Client: I want to learn what makes a nanobody better against one target, a VOC domain-containing protein from Sphingomonadales. How does the starting design sit on it?
Target sequence: MAALLAGNSVDVGIVTNNEDAMIGFYCGILGLSLAGEATLPNGARIRRIACGQSVLRLYIPPSPVQPRPDEHWSAVAGLRYCAMRIDNLATVVDDCRREGVTIVQDVVEPRAGVSAALIADPDGNVIELMQVGNGKQQAE
Starting nanobody: QVQLQESGGGLVQAGGSLRLSCAASGSITSKYAMTWYRQAPGKQREWVATMNKFDGLFYASSVEGRFTLSRDNAKNTVYLQMNSLKPEDTAVYYCNLIYRPNVYWGQGTQVTVSS

The two are predicted to dock like this:
Amino acid sequence: MAALLAGNSVDVGIVTNNEDAMIGFYCGILGLSLAGEATLPNGARIRRIACGQSVLRLYIPPSPVQPRPDEHWSAVAGLRYCAMRIDNLATVVDDCRREGVTIVQDVVEPRAGVSAALIADPDGNVIELMQVGNGKQQAE
Amino acid sequence: QVQLQESGGGLVQAGGSLRLSCAASGSITSKYAMTWYRQAPGKQREWVATMNKFDGLFYASSVEGRFTLSRDNAKNTVYLQMNSLKPEDTAVYYCNLIYRPNVYWGQGTQVTVSS
């Protein structure tokens, strides 16, 4: 029996010691939305950040945990990055640069009609920002 | 530095309405998000509603259809219109401003809904 998916998206869990910095990045800089909170019996908290139909779940442990090792995202096996498709890649990357966000890889075109950049959140987790086609121009 | 002031709380009968305000002061030169939470005595903090920095609106299922967010950009104020209030809406309501890279909290305003 295979899994019967009740939805059409996958959520991502991010364990962090830096709750406010992470919220400031995902919601303040990238413009995503806080859309839920839960406190678990062990005292850990989950902040739900809506990203289209997916949710980024910031898991805040009840006591600080060991920080992620400082390794290049492609140097260690495992879940290493998340990708978001956006329609205003150049604008978002310029915003990130202005805000001092780490640009892991500036905008490149790995294949015709697809542009991508890699940024890092405050904990150093890599986010791929991908644009298919010419995107949309928006005021900030 | 940014400061937040909630207002508009009070005592109201079940079925009534209140409008909460969260006013931001200080130097605000770009878009921001604002989130409402509430906490009743002896209970954990509960997310209520969010207006993201692009005016996208999100509501907890317990309040959707009854509560409405709006914004007055000239006053840097976000409003929470609360209609059809129930005794279970009784809580201290807090606003939370997300203004890059910082997160700010207000002091809270009491809402009491009597049966």

Consultant: Both chains are numbered sequentially from their first residue shown. All the structures and affinity effects discussed here are calculated; none has been measured. In the model, the binder's CDR2 lies along the target's 28-35 stretch: Thr50 and Lys53 hydrogen-bond to backbone there, Asn52 hydrogen-bonds to Ser33, and Phe58 rests on Ser33, Ala35 and Ala50. CDR3 brings Ile98 and Val103 to a greasy patch around the target's Ile23, while Arg100 pairs with the acids Asp95 and Glu99. From the framework, the binder's Arg45 forms a salt bridge with the target's Glu37, though the target's own Arg45 and Arg47 sit close by. Lys31, in CDR1, reaches Glu140 near the target's C-terminal end.

Client: Trial 1 is Lys31Arg. What does that do?

Consultant: Lys31 lies against the target's Glu140. The swap leaves the predicted affinity about level, so the starting design stays the best design so far. Arg31 rests on the same glutamate. Both side chains are long and positively charged, which probably explains the small difference.

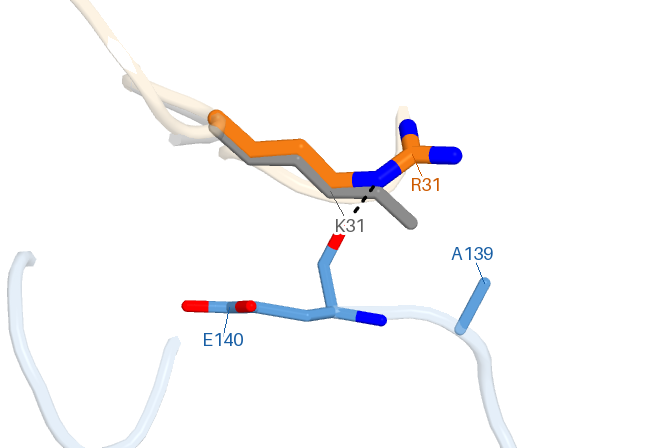
Lys31Arg beside the target's Ala139 and Glu140, with the old side chain in gray, the new one in orange and the target's residues in blue. These views use one predicted model apiece and draw its polar contacts as dashes; the text goes by what most predictions agree on, which may be fewer bonds.

Client: Trial 2 moves to CDR3, with Arg100His.

Consultant: Arg100 touches the target's Gly28, Ile29 and Glu99, and forms salt bridges with Asp95 and Glu99. By the score, the histidine version is far inferior, and it is not kept. The model finds no placement for it that can be trusted, so there are no new contacts to read. A likely factor is charge: histidine is mostly neutral at ordinary pH, which makes it a weaker partner for two acids.

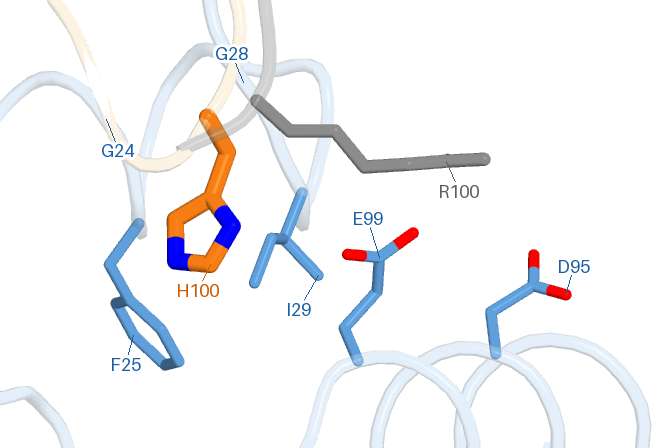
Arg100His near the target's Gly24, Phe25, Gly28, Ile29, Asp95 and Glu99.

Client: Trial 3 is Val103Phe, also in CDR3. What is Val103 doing beforehand?

Consultant: It sits against the target's Asp20 and Ile23. Putting phenylalanine there is expected to hurt binding badly, so valine stays. Again the model gives no reliable placement. Phenylalanine is much bulkier than valine, and the space may not admit it.

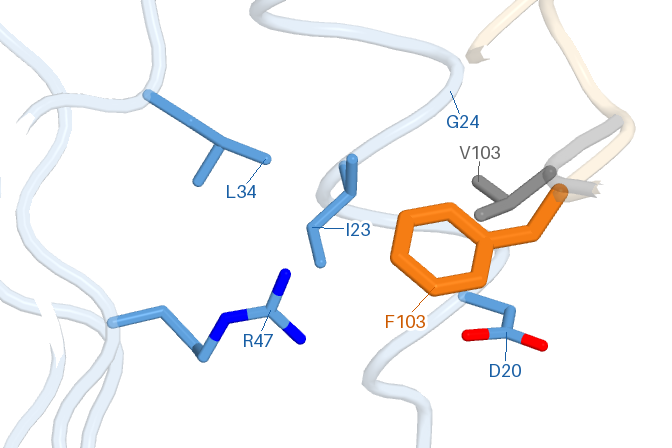
Val103Phe, laid onto the earlier design's pose, with the target's Asp20, Ile23, Gly24, Leu34 and Arg47.

Client: Trial 4 combines Thr50Ile, Phe58Pro and Arg100Met.

Consultant: Thr50 hydrogen-bonds to the backbone of the target's Leu34, Phe58 covers Ser33, Ala35 and Ala50, and Arg100 holds the two acids. With all three swapped, the predicted affinity drops steeply, and the set is discarded. No dependable pose emerges. Isoleucine's side chain cannot make Thr50's hydrogen bond, which may contribute, but nothing here separates the three swaps.

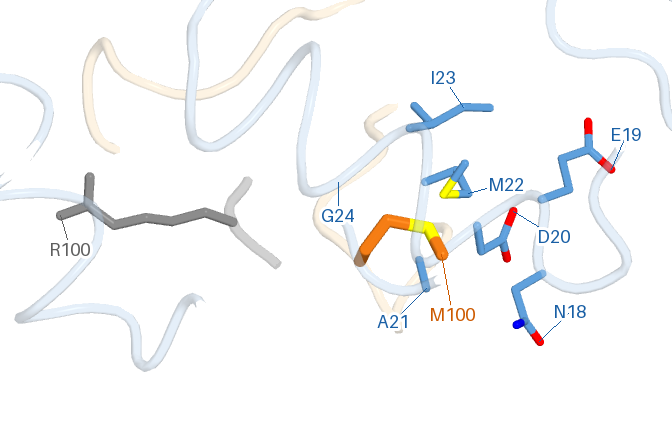
Arg100Met, laid onto the earlier design's pose, with the target's Asn18, Glu19, Asp20, Ala21, Met22, Ile23 and Gly24.

Client: Trial 5 isolates position 58 with Phe58Arg.

Consultant: Phe58 lies over the target's Ser33, Ala35 and Ala50. Arginine in its place is expected to reduce affinity severely, and the best design so far keeps Phe58. The model cannot settle on a binding pose. The probable problem is a full charge facing a surface made largely of small alanines, with no acid among the residues Phe58 touched.

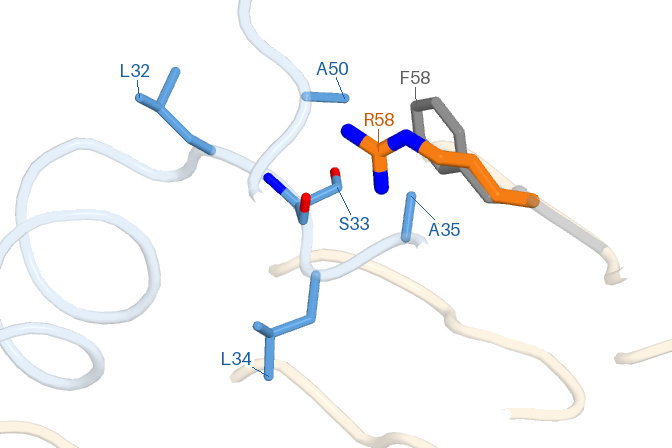
Phe58Arg, laid onto the earlier design's pose, with the target's Leu32, Ser33, Leu34, Ala35 and Ala50.

Client: Trial 6 is another triple: Asn52Tyr, Phe58Leu and Arg100Asp.

Consultant: Asn52 hydrogen-bonds to the target's Ser33; Phe58 and Arg100 have the roles already described. The modelled interaction becomes far weaker, and none of the three is carried forward. There is no credible pose to inspect. Arg100Asp places a negative charge where the target already offers Asp95 and Glu99, so repulsion is a reasonable suspect, though the other two swaps could share the blame.

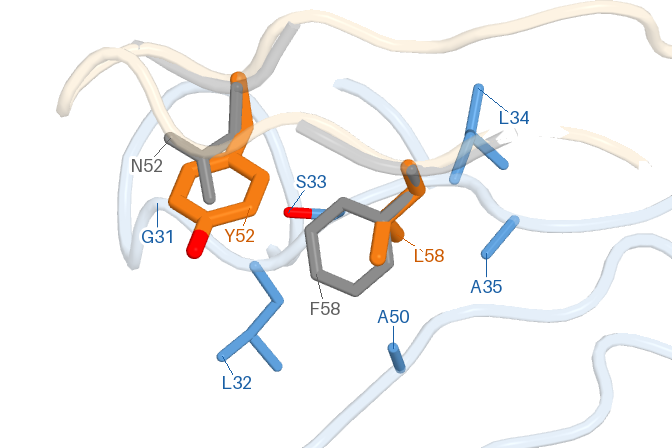
Asn52Tyr and Phe58Leu, laid onto the earlier design's pose, with the target's Gly31, Leu32, Ser33, Leu34, Ala35 and Ala50.

Client: Trial 7 returns to position 58 alone, with Phe58Asn.

Consultant: The ring it replaces covers Ser33, Ala35 and Ala50. This time the predicted affinity barely moves, so the swap is not adopted. Asn58 hydrogen-bonds to the target's Ser33 and still touches Ala35, but no longer reaches Ala50. The polar contact plausibly makes up for the lost ring surface.

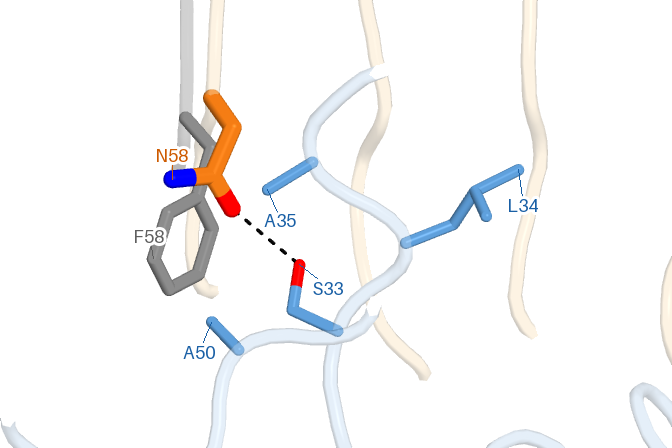
Phe58Asn with the target's Ser33, Leu34, Ala35 and Ala50.

Client: Trial 8 is Pro101Arg, right beside Arg100.

Consultant: Pro101 has only slight contact with the target's Asp20 and Gly24. With arginine there, the modelled interface improves greatly, and this becomes the best design so far. Arg101 lies on Ile29, and its side chain hydrogen-bonds to the backbone of Glu99 and Gly100. Neighboring Arg100 loses its salt bridge with Asp95. The likely gain is that a long, polar side chain makes hydrogen bonds that proline's cannot.

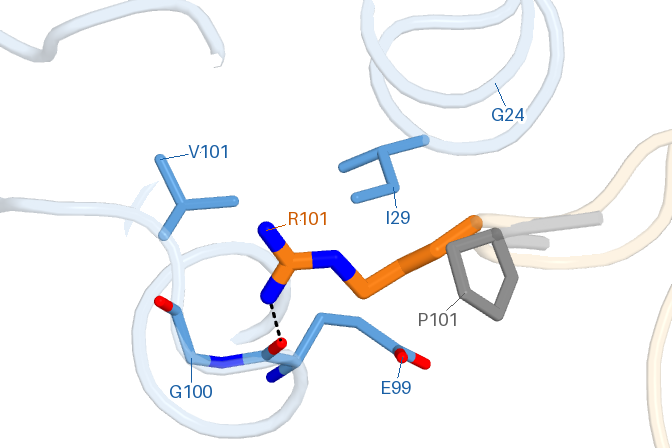
Pro101Arg with the target's Gly24, Ile29, Glu99, Gly100 and Val101.

Client: Trial 9 builds on Arg101 with Phe58Tyr, Arg100Lys and Asn102Tyr.

Consultant: Phe58 still covers Ser33, Ala35 and Ala50; Arg100 now pairs with Glu99 alone; Asn102 hardly meets Gly24. Together the swaps bring no real change in the score, and the best design so far stands. Tyr58 keeps all of Phe58's contacts, Lys100 keeps the Glu99 salt bridge, and Tyr102 finds no lasting contact. An aromatic ring replaces a ring and a positive charge replaces a positive charge, which fits the flat result.

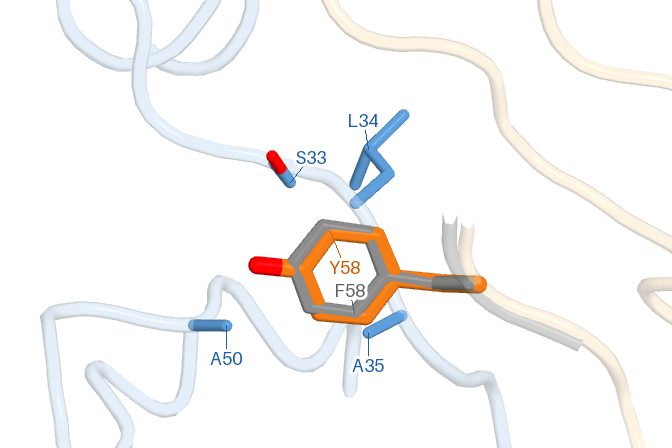
Phe58Tyr with the target's Ser33, Leu34, Ala35 and Ala50.

Client: Trial 10 tries Phe58Asn again, now alongside Arg101.

Consultant: Phe58 has the same three neighbors as before. Here the swap is expected to enhance affinity, and Asn58 joins the best design so far. Oddly, the contacts do not show why: Asn58 touches only Ala35, without the Ser33 hydrogen bond seen earlier. What can be said is that a small, uncharged polar residue is tolerated here, and its predicted value depends on the rest of the design.

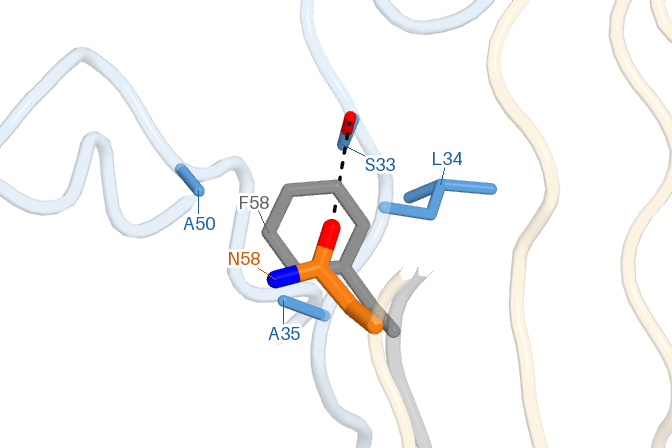
Phe58Asn, in the design carrying Arg101, with the target's Ser33, Leu34, Ala35 and Ala50.

Client: Trial 11 repeats Lys31Arg on this newer design.

Consultant: Lys31 has no lasting contact with the target in this version. The prediction is again roughly even, so Lys31 remains. That is despite visible new contacts: Arg31 lies against Ala139 and Glu140 and hydrogen-bonds to their backbone. These may be too near the edge of the interface to count for much.

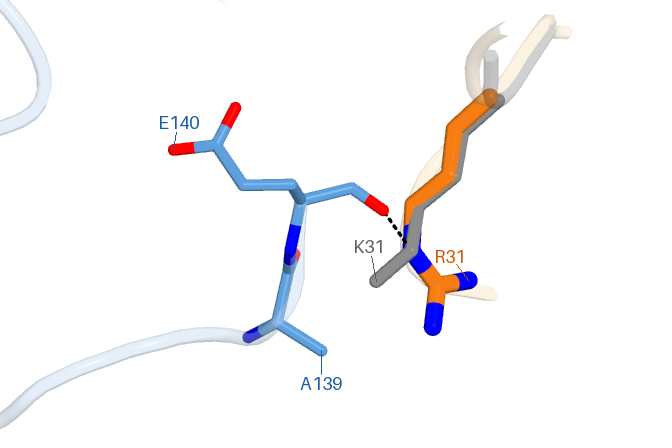
Lys31Arg, in the design carrying Asn58 and Arg101, with the target's Ala139 and Glu140.

Client: Trial 12 repeats Arg100His on the same design.

Consultant: Arg100 holds Glu99 through a salt bridge. Histidine is inferior by the score, plainly though not drastically, and Arg100 stays. His100 does reach Glu99, with a hydrogen bond in place of the salt bridge. Losing arginine's dependable positive charge is the likely cost.

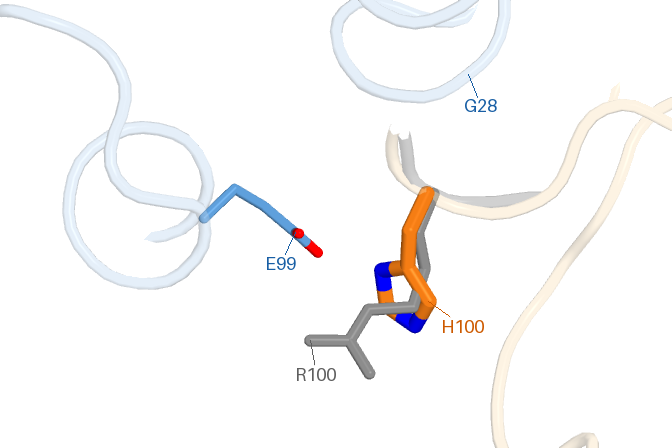
Arg100His, in the design carrying Asn58 and Arg101, with the target's Gly28 and Glu99.

Client: Trial 13 gives Val103Phe a second hearing.

Consultant: Val103 still rests on Asp20 and Ile23. The modelled interface deteriorates sharply, and valine is retained. Phe103 keeps both contacts and adds Gly24, yet others disappear: Gln44 with Thr39, Lys53 with Gly28, and Ile98 with Ile23. The larger ring probably gains its own contacts by disturbing its neighbors'.

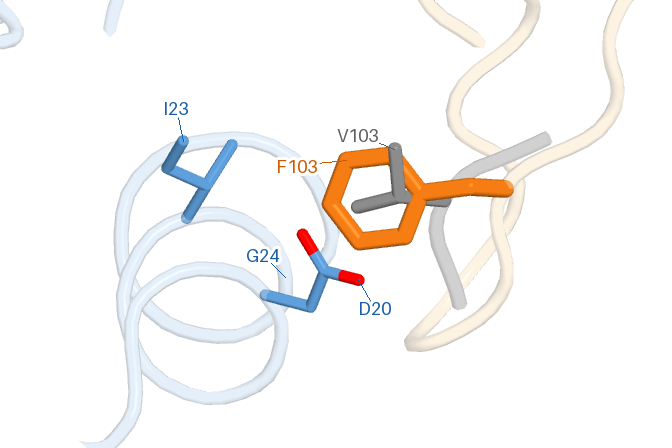
Val103Phe, in the design carrying Asn58 and Arg101, with the target's Asp20, Ile23 and Gly24.

Client: Trial 14 groups Lys31Arg, Thr35Val and Phe54Tyr.

Consultant: Lys31 has no lasting contact, Thr35 only grazes Leu34, and Phe54 sits on Gly31. The trio is expected to help, and all three swaps enter the best design so far. Arg31 touches Glu140 and hydrogen-bonds to its backbone, Val35 still only grazes Leu34, and Tyr54 shifts to Gln138. Lys31Arg alone was neutral twice, so the gain may come from the other swaps or from the combination; no trial isolates it.

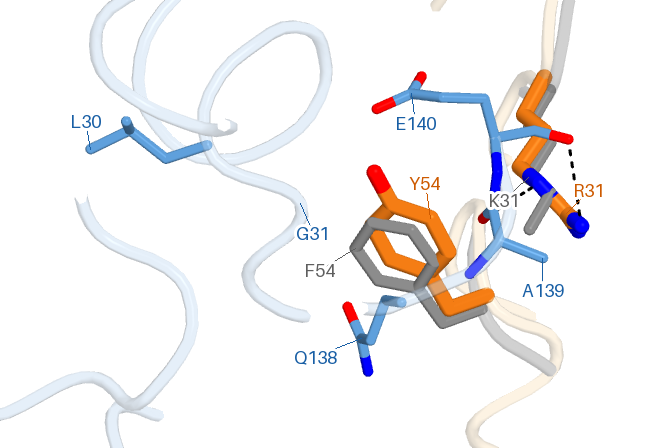
Lys31Arg and Phe54Tyr with the target's Leu30, Gly31, Gln138, Ala139 and Glu140.

Client: Trial 15 takes that design and adds Tyr54Val, Arg100Gly and Val103Ile.

Consultant: Tyr54 touches Gln138, Arg100 pairs with Glu99, and Val103 rests on Asp20 and Ile23. The overall prediction is nearly unchanged, so none of these is adopted. Val54 loses contact and Gly100 gives up the salt bridge, while Ile103 keeps both of valine's contacts. Arg101 gains a hydrogen bond to the backbone of Gly100 but leaves Ile29, and Thr50 now touches Ser33. Gains and losses may cancel, which makes Arg100 look less indispensable than the histidine trials suggest.

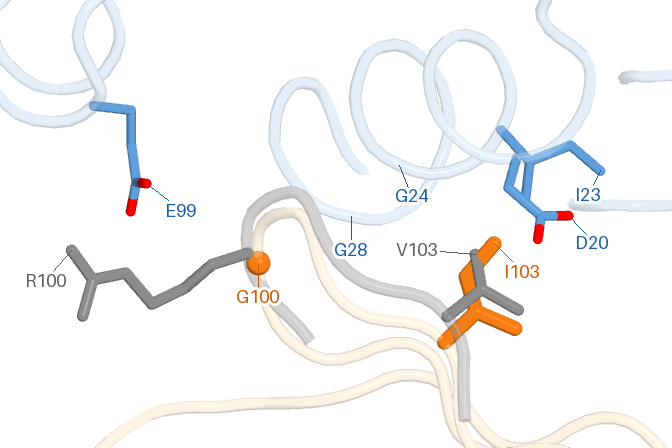
Arg100Gly and Val103Ile with the target's Asp20, Ile23, Gly24, Gly28 and Glu99.

Client: Trial 16 is Lys53Leu, Ile98Tyr and Arg100Gly.

Consultant: Lys53 hydrogen-bonds to the backbone of Gly28 and Ile29, Ile98 fills in against Ile23, Cys27 and Leu34, and Arg100 pairs with Glu99. The modelled interaction is much weaker, and the set is rejected. Leu53 touches only Gly31, Tyr98 meets Ile23 and Gly24 but loses Cys27 and Leu34, and Val103 comes away from Ile23. Leucine's side chain cannot form lysine's hydrogen bonds, a likely part of the loss. Arg100Gly was tolerated in other company, so suspicion leans toward the other two, without proof.

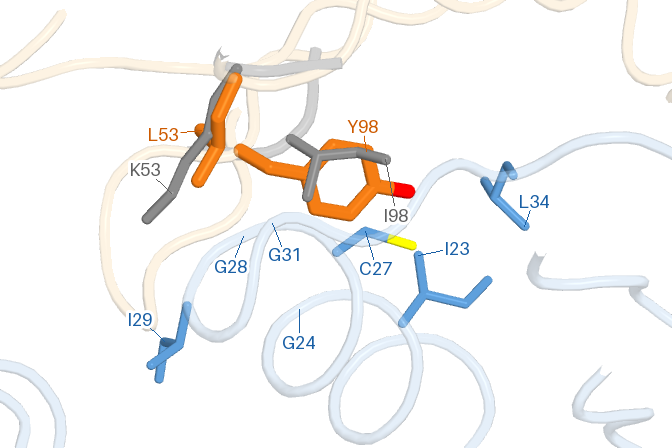
Lys53Leu and Ile98Tyr with the target's Ile23, Gly24, Cys27, Gly28, Ile29, Gly31 and Leu34.

Client: Which design finishes on top?

Consultant: The one from trial 14, carrying Lys31Arg, Thr35Val, Phe54Tyr, Phe58Asn and Pro101Arg. Its predicted affinity is far better than the starting design's, and its modelled pose is confident.
Final nanobody: QVQLQESGGGLVQAGGSLRLSCAASGSITSRYAMVWYRQAPGKQREWVATMNKYDGLNYASSVEGRFTLSRDNAKNTVYLQMNSLKPEDTAVYYCNLIYRRNVYWGQGTQVTVSS

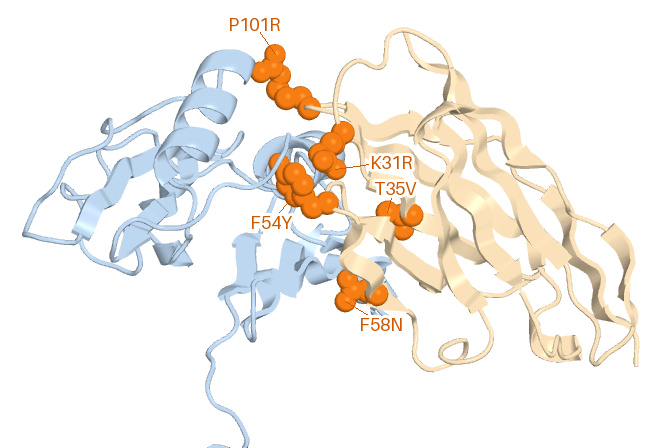
The whole final complex, with the target in pale blue, the binder in pale orange and the side chains that differ from the start as orange spheres.

Client: So what does this target want from a binder?

Consultant: The predictions favor a long, hydrogen-bonding side chain at position 101, where arginine reaches the backbone around Glu99; that is the clearest single gain. At 100, a positive charge suits Glu99 and histidine is disfavored, although glycine passes in one combination. Position 103 wants a compact aliphatic residue: valine works, isoleucine seems tolerable, and phenylalanine fails twice. Position 98 appears to suit isoleucine against Ile23, Cys27 and Leu34, and 53 a lysine that can reach backbone, though those two were only tested together.

At 58, asparagine or an aromatic ring is acceptable, but arginine is not. Thr50 and Asn52 make hydrogen bonds worth keeping, though their replacements were tested only in groups. At the edge, arginine and lysine look interchangeable at 31, and the share owed to Val35 or Tyr54 remains unknown. Above all, avoid bulk at 103, charge at 58 and, more tentatively, an acid at 100.